# A minibinder at the loops and strands of LppJ

A phenylalanine stands out from a loop of LppJ, a lipoprotein of the Mycobacteriaceae, and both helices of an 81-residue minibinder gather around its ring. Every structure and effect described here is computed, and no binding has been measured.

Target: MFPHHEDPSATRQPPAPIETLSDEDTMKQVVDPARAIVETASLQDVSGGFGFEACNDQGDPPFRGRLEMGFRIPDDTEPEKYFKHIADTMVNQGVGWYDGPPPGKRLFGTVIHTDTVFAVIGQNPVAREDGYVHVLGECRNMADHSGEPSVNVTDKLIKQ

Starting binder: QQLSKEQEEIVFEKAQEIVDYVKKNVSIKEPRIIIKVYLDGKLIFTVDFKGIKGNNDADYQYKQLASQLFLKFQEYLERQQ

Folding the sequences together gives this model.
């Protein structure tokens, strides 16, 4: 089986495996939407990291991209209302964000998704003044990333 | 499509407990921290926490670990339904 970008398959057999994503495209898949959230919702004091995350409990391929970022919750707002404001801002932009988790997932709190990623927005459990956003991508990276550190991508989230 | 408030509060509490354990027992400067969480002898999830390369701010690293744990607990609970 040779991975390539997804093509329609005219086969009488089970569908061809889904095309893999390169390491670079796995990272872009989550970093680009995260930057859009930062810009569109005007998040403050943003910092973030990117890592590969196994899509199973064994730590084996496939991997998805995980972007995690922190931001400051304004002092004069209720955290849950502020997270909903972020979500509504993205959905109302009309560029492919939908309210709620992807079909078939159930998650706490404020969630939005596109066709390929979902974002979970919430309050940090150990730093209640901070919000977080996790952007999770598709499970299409087949390299073994089980030892790779996360990388700082704060510069990619602020100004592009 | 939310899990219950009671489930959410438990997950916050458990994430905090694990972070507190890590603070007391493990240097956050370790290049890799693997946390395997078991319930009744069965592995329910793993966090492979490697920190952010080039960032030695321990408080930031703990915040990152906490949010990863929280998401992993959410995903586990969703699978049980």
């Amino acid at each position: 089986m040779f991975p390539h970008h997804e093509d329609p398959s005219a086969t009488r057999q089970p569908p061809a495996p889904i095309e893999t994503l390169s390491d670079e495209d796995t990272m872009k898949q989550v970093v680009d939407p995260a930057r859009a959230i930062v810009e569109t919702a005007s998040l403050q004091d943003v910092s973030g990291g990117f890592g590969f995350e196994a899509c199973n409990d064994q730590g084996d391929p496939p991997f998805r991209g995980r972007l995690e970022m922190g931001f400051r919750i304004p002092d004069d707002t209720e955290p849950e209302k502020y997270f909903k404001h972020i979500a509504d801002t993205m959905v109302n932009q009309g560029v492919g964000w939908y309210d709620g988790p992807p079909p078939g997932k159930r998650l706490f709190g404020t969630v939005i998704h596109t066709d390929t990623v979902f974002a979970v927005i919430g309050q940090n459990p150990v730093a209640r003044e901070d919000g977080y956003v996790h952007v999770l991508g598709e499970c299409r990276n087949m390299a073994d990333h089980s030892g790779e550190p996360s990388v700082n991508v704060t510069d990619k989230l602020i100004k592009q | 499509q939310q899990l219950s408030k009671e489930q959410e509060e438990i997950v916050f509490e458990k994430a905090q407990e694990i972070v507190d354990y890590v603070k007391k027992n493990v240097s956050i400067k370790e290049p890799r921290i693997i946390i395997k969480v078991y319930l009744d002898g069965k592995l329910i999830f793993t966090v492979d926490f490697k920190g952010i390369k080039g960032n030695n701010d321990a408080d930031y690293q703990y915040k990152q670990l906490a949010s990863q744990l929280f998401l992993k607990f959410q995903e586990y609970l969703e699978r049980q339904q």

Each mutant is compared with the parent, the best design up to that point, and all edits are to the binder.

## The Phe108 and Pro125 loops of the target

The mutant p.Gln7Gly underperforms the starting design in silico. Binder Gln7, in helix 1, rests against target Phe108, whereas the glycine version cannot be placed reliably. Glycine removes the contacting side chain and tends to loosen helices, and either effect could contribute.

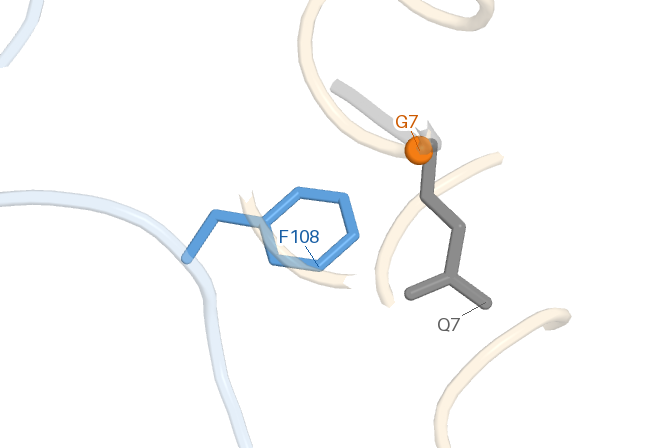
The p.Gln7Gly edit beside target Phe108, with the old side chain in gray, the new residue in orange and the target in blue. Only one of the repeated predictions is pictured each time, with dashes for its possible hydrogen bonds; the text counts only contacts that most of the models share.

With p.Ala66Leu, predicted affinity is far lower. Binder Ala66, in helix 2, fits its methyl group against target Pro125 and Val126. The mutant has no dependable pose, which suggests too little room there for leucine.

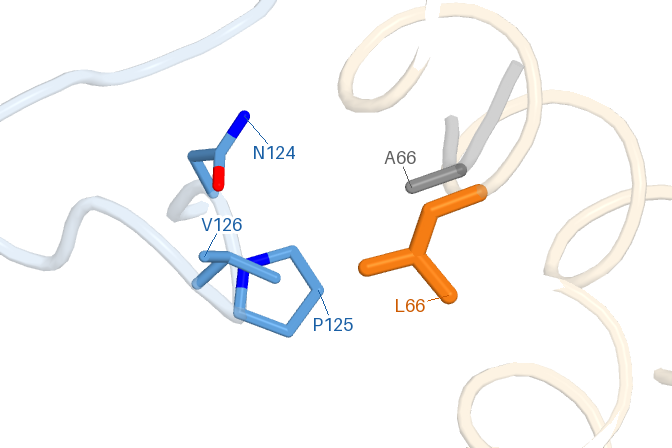
The p.Ala66Leu edit with target Asn124, Pro125 and Val126.

The double mutant p.Gln1Met/p.Ala15Val outperforms the parent in silico and takes its place. Binder Gln1 only grazes target Arg106, while Met1 lies against Arg106 and Phe108 and makes a backbone hydrogen bond with Gly109. In helix 1, Val15 reaches target Pro125, where alanine has no lasting contact, and binder Phe12 picks up target Arg128. Both edits add nonpolar surface, but their contributions cannot be separated.

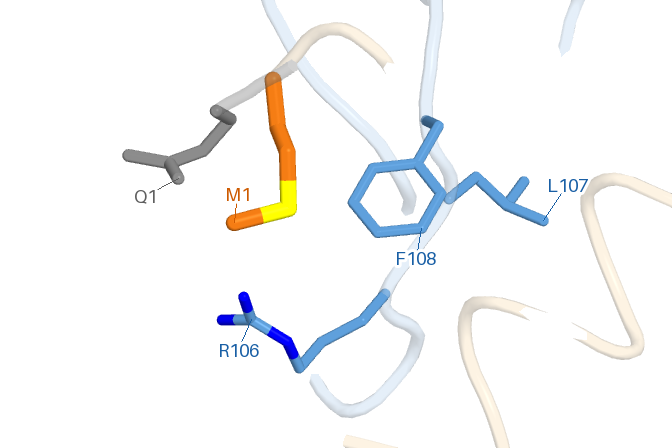
The p.Gln1Met edit with target Arg106, Leu107 and Phe108, the old binder overlaid on the new pose.

Predicted affinity falls steeply with p.Ala66Met. The parent's Ala66 touches target Val126, and the mutant finds no convincing placement. Methionine is unbranched and flexible, so size seems a likelier obstacle than leucine's particular shape.

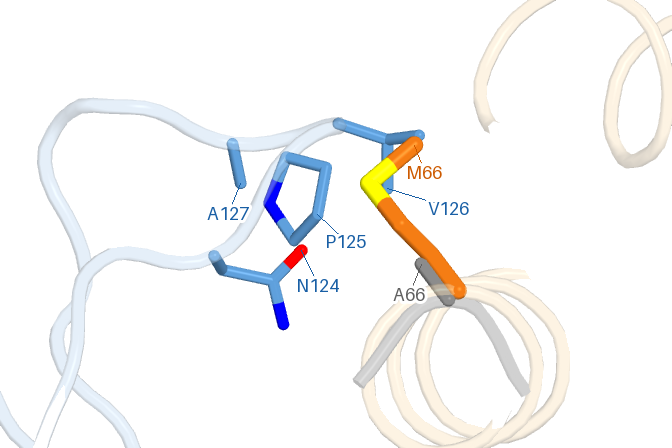
The p.Ala66Met edit overlaid on the parent's pose, with target Asn124 through Ala127.

The mutant p.Lys63Ser underperforms by a wide margin in silico. Binder Lys63, in helix 2, runs along target Asn124 and Ala127 and forms a salt bridge with Asp130. Serine keeps only the backbone hydrogen bond to Asn124, and some packing at the binder's N-terminus also goes. Lysine probably suits this spot through both its reach and its charge.

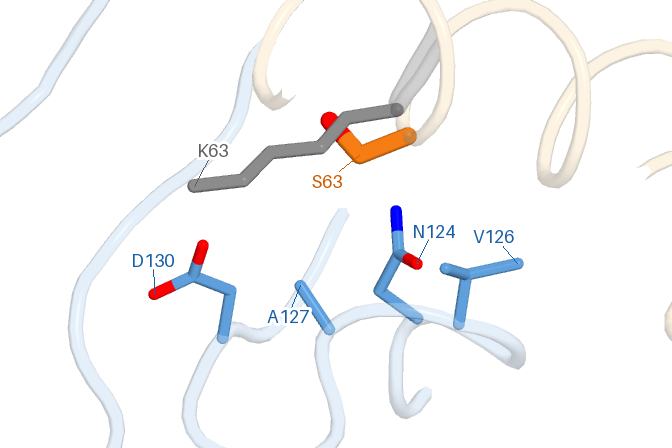
The p.Lys63Ser edit with target Asn124, Val126, Ala127 and Asp130.

For p.Leu3Gln, predicted affinity is about the same, and the parent stays. Binder Leu3, in the N-terminal loop, leans on target Phe108; glutamine has no steady partner. Meanwhile binder Phe12 and Gln16 gain contacts along target Gln123 to Pro125, perhaps offsetting the loss.

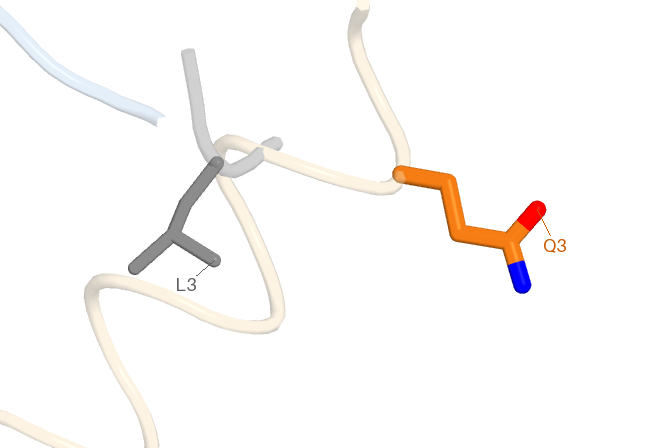
The p.Leu3Gln edit, with the old binder overlaid on the new pose.

In silico, p.Ala66Ile greatly underperforms the parent. Alanine's contact with target Val126 again gives way to an uncertain pose. Leucine, methionine and isoleucine all fare alike, implying that helix 2 passes too close to this loop to carry a large side chain.

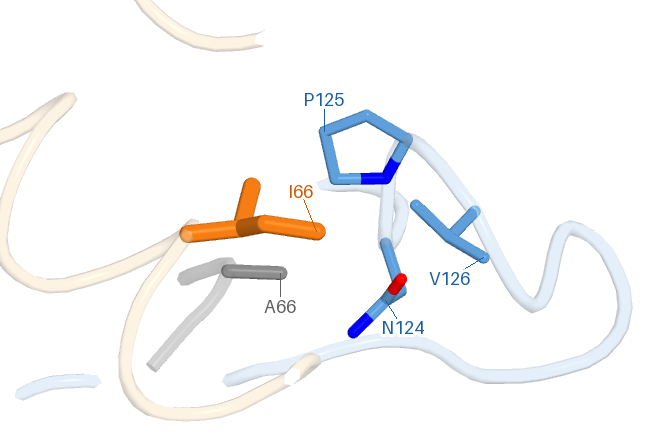
The p.Ala66Ile edit with target Asn124, Pro125 and Val126.

## The target's Glu148 loop and central strands

The edit p.Lys50Asn lowers predicted affinity. From a binder loop, Lys50 lies along target Gly147 to Pro149 and hydrogen bonds to the His145 backbone and, through its own backbone, to Ser150. Asparagine keeps the packing but trades those bonds for one to the target's Glu148 backbone. The shorter side chain may anchor this loop less well.

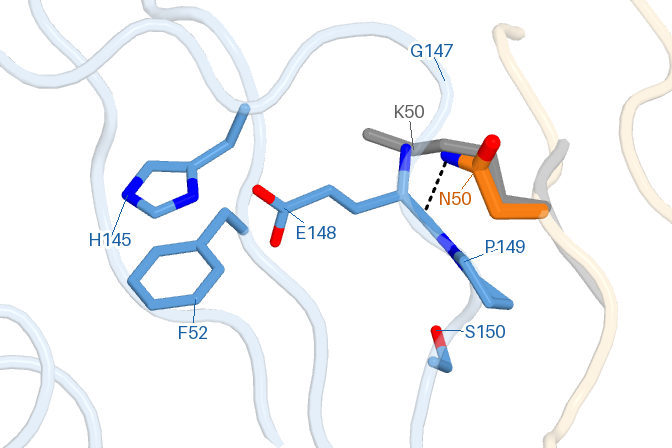
The p.Lys50Asn edit with target Phe52, His145 and Gly147 through Ser150.

The pair p.Lys63Leu/p.Gln68Lys underperforms heavily in silico. In the parent, binder Lys63 pairs with target Asp130, and binder Gln68, also in helix 2, hydrogen bonds to target Glu68. Leucine cannot form the salt bridge, while the new lysine could in principle suit the glutamate. No trustworthy pose emerges, and the loss cannot be assigned to either edit.

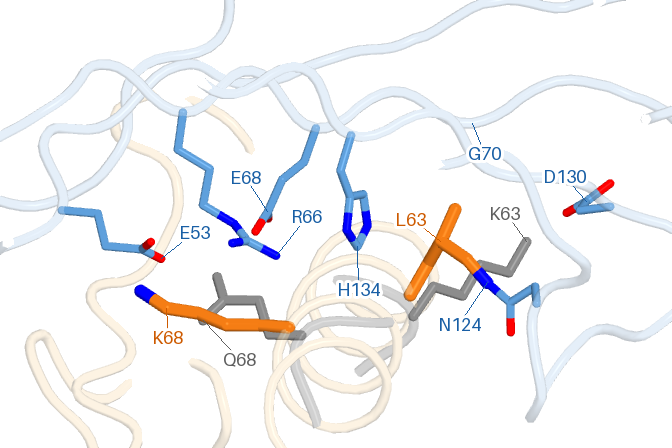
The p.Lys63Leu/p.Gln68Lys edits with target residues including Arg66, Glu68, Asn124, Asp130 and His134.

## The helices between target Phe108 and Val126

The mutant p.Leu3Ala is level with the parent in silico and is not kept. Like glutamine, alanine gives up the contact with target Phe108, while binder Phe12 and Gln16 gain contacts at target Asn124 and Pro125. Leucine's packing appears dispensable in this parent.

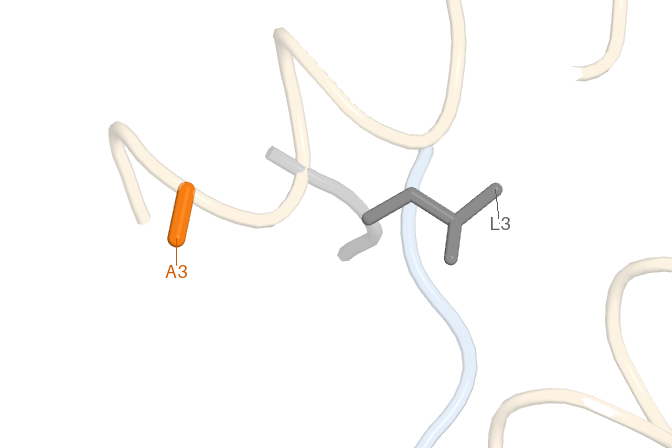
The p.Leu3Ala edit, with the old binder overlaid on the new pose.

Predicted affinity hardly moves with p.Gln16Met, so glutamine remains. Binder Gln16, in helix 1, sits against target Val126, whereas methionine merely brushes Pro125 and Val126. A more hydrophobic side chain presumably offers little unless it settles onto the surface.

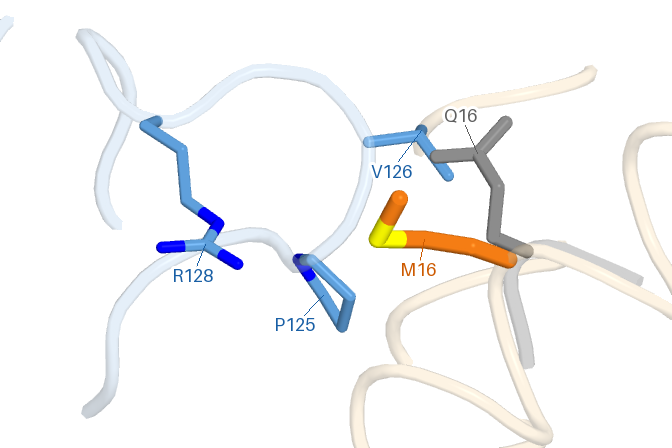
The p.Gln16Met edit with target Pro125, Val126 and Arg128.

With p.Gln74Leu, predicted affinity is far higher, and this mutant becomes the parent. Binder Gln74, in helix 2, hydrogen bonds to the backbone of target Phe108; leucine packs against that residue instead. Covering an aromatic ring with a nonpolar side chain plausibly earns more than a hydrogen bond that water could also supply. Binder Met1 additionally engages target Leu107, and binder Phe12 reaches target Gln123.

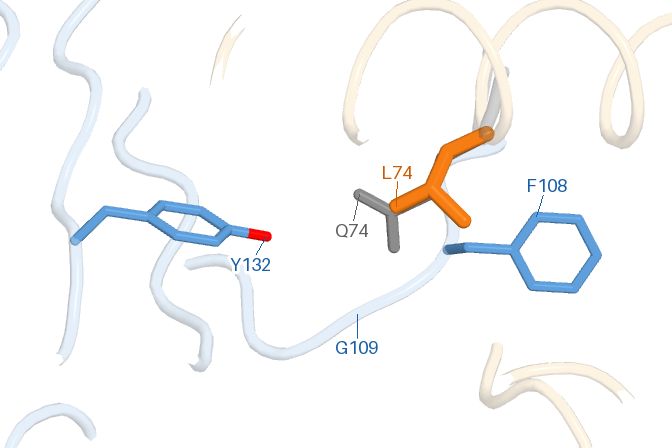
The p.Gln74Leu edit with target Phe108, Gly109 and Tyr132.

The mutant p.Leu3Arg underperforms this parent sharply in silico. Position 3 loses its hold on target Phe108, and binder Met1 lets go of target Arg106 and Leu107. Glutamine and alanine shed the same Phe108 contact without penalty, albeit in the earlier parent. A positive charge near target Lys105 and Arg106 may be the difference, but the contacts show no direct repulsion.

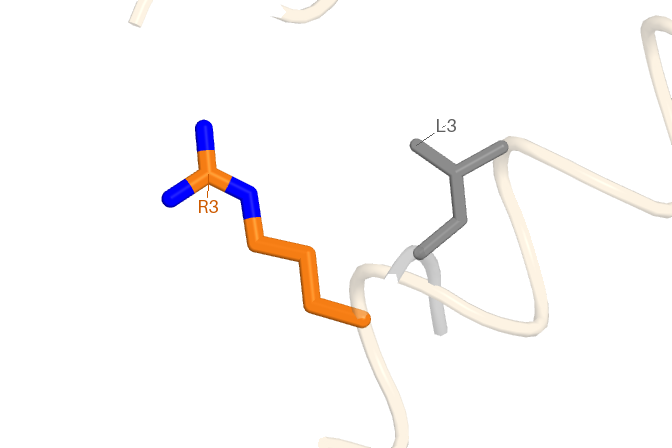
The p.Leu3Arg edit, with the old binder overlaid on the new pose.

The edit p.Phe70His gives higher predicted affinity and is carried forward. In helix 2, histidine retains phenylalanine's packing against target Pro125 and Tyr132 and adds a hydrogen bond to Tyr132. A polar ring seems well matched to a tyrosine, which offers both a flat face and a hydroxyl. Elsewhere, binder Gln2 and Lys50 gain hydrogen bonds to target Thr110 and Phe52, respectively. Binder Met1 loses target Arg106 and Leu107 here too, so that loss alone is unlikely to explain p.Leu3Arg.

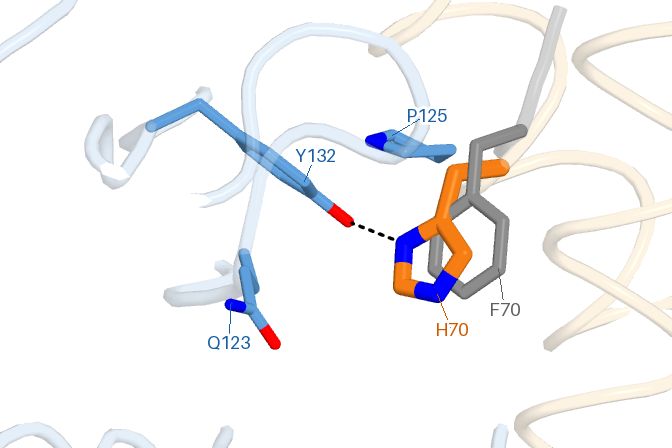
The p.Phe70His edit with target Gln123, Pro125 and Tyr132.

For p.Glu9Ala/p.Val15Met, predicted affinity is much lower. Alanine removes the salt bridge between binder Glu9, in helix 1, and target Arg128, while Met15 still touches target Pro125 as valine does. Helix 2 also loses contacts, including the salt bridge from binder Glu75 to target Lys105. The missing charge, the added bulk or both could be responsible.

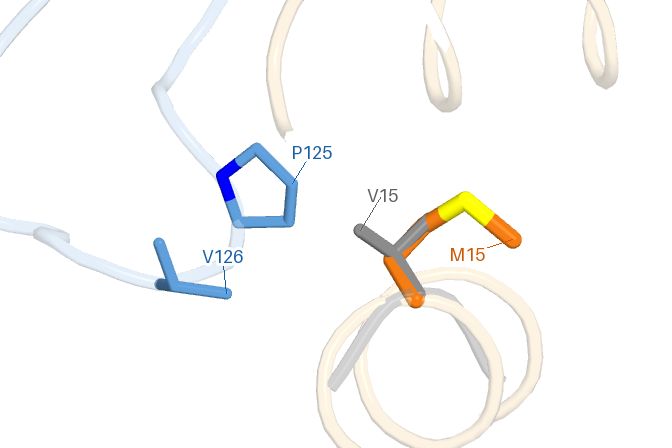
The p.Val15Met edit with target Pro125 and Val126.

## The edges at target Arg106 and Ser150

In silico, p.Glu78Lys roughly matches the parent, which is retained. Near the end of helix 2, binder Glu78 forms a salt bridge with target Arg106, and lysine puts a like charge there instead. The backbone hydrogen bond and the packing along target Arg106 to Phe108 survive, suggesting that these matter more than the charge.

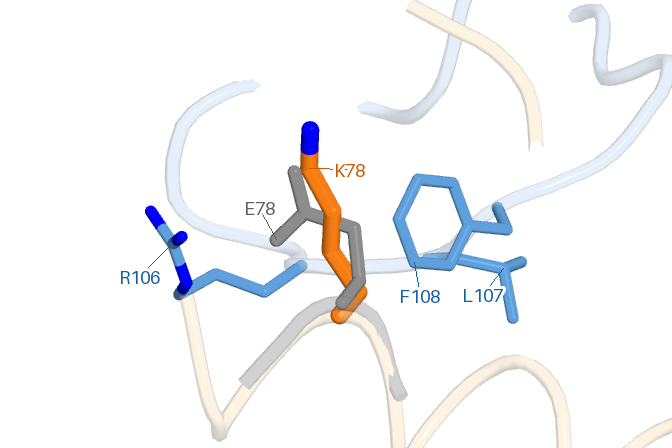
The p.Glu78Lys edit with target Arg106, Leu107 and Phe108.

The mutant p.Gly51Asn leaves predicted affinity essentially unchanged and is not adopted. Either residue in this binder loop makes the same backbone hydrogen bond with target Ser150, an interaction that needs no side chain.

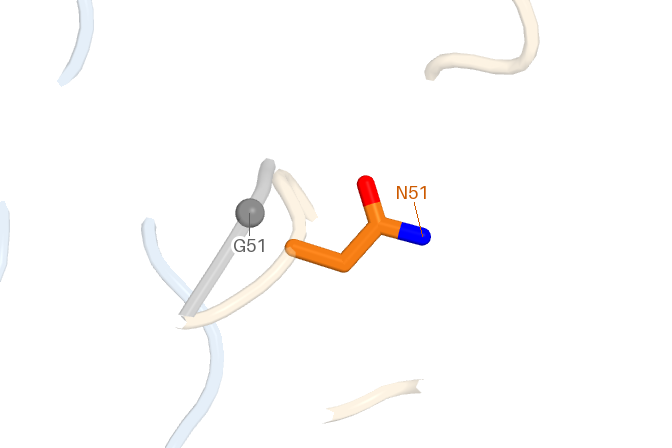
A close view of the p.Gly51Asn edit.

## The whole interface

The best design overall carries p.Gln1Met/p.Ala15Val/p.Phe70His/p.Gln74Leu. It far outperforms the start in silico, and its interface is modelled with confidence.

Final binder: MQLSKEQEEIVFEKVQEIVDYVKKNVSIKEPRIIIKVYLDGKLIFTVDFKGIKGNNDADYQYKQLASQLHLKFLEYLERQQ

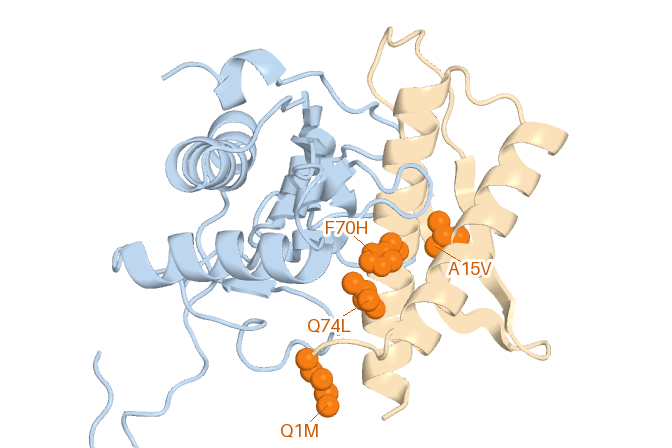
The final complex, with the target in pale blue, the binder in pale orange and side chains that differ from the start as orange spheres.

The predictions favor a binder that meets target Phe108 with a nonpolar side chain at position 74, and target Tyr132 with a hydrogen-bonding ring at position 70. Against the target loop from Asn124 to Ala127, they favor a small residue at binder position 66 and a lysine at 63 that reaches target Asp130. Binder Met1 and Val15 are supported as a pair, and lysine is preferred to asparagine at 50.

Binder positions 16, 51 and 78 tolerate the replacements tried, and position 3 accepts glutamine or alanine. The predictions disfavor bulk at 66, serine at 63, glycine at 7 and arginine at 3, along with the combinations p.Lys63Leu/p.Gln68Lys and p.Glu9Ala/p.Val15Met.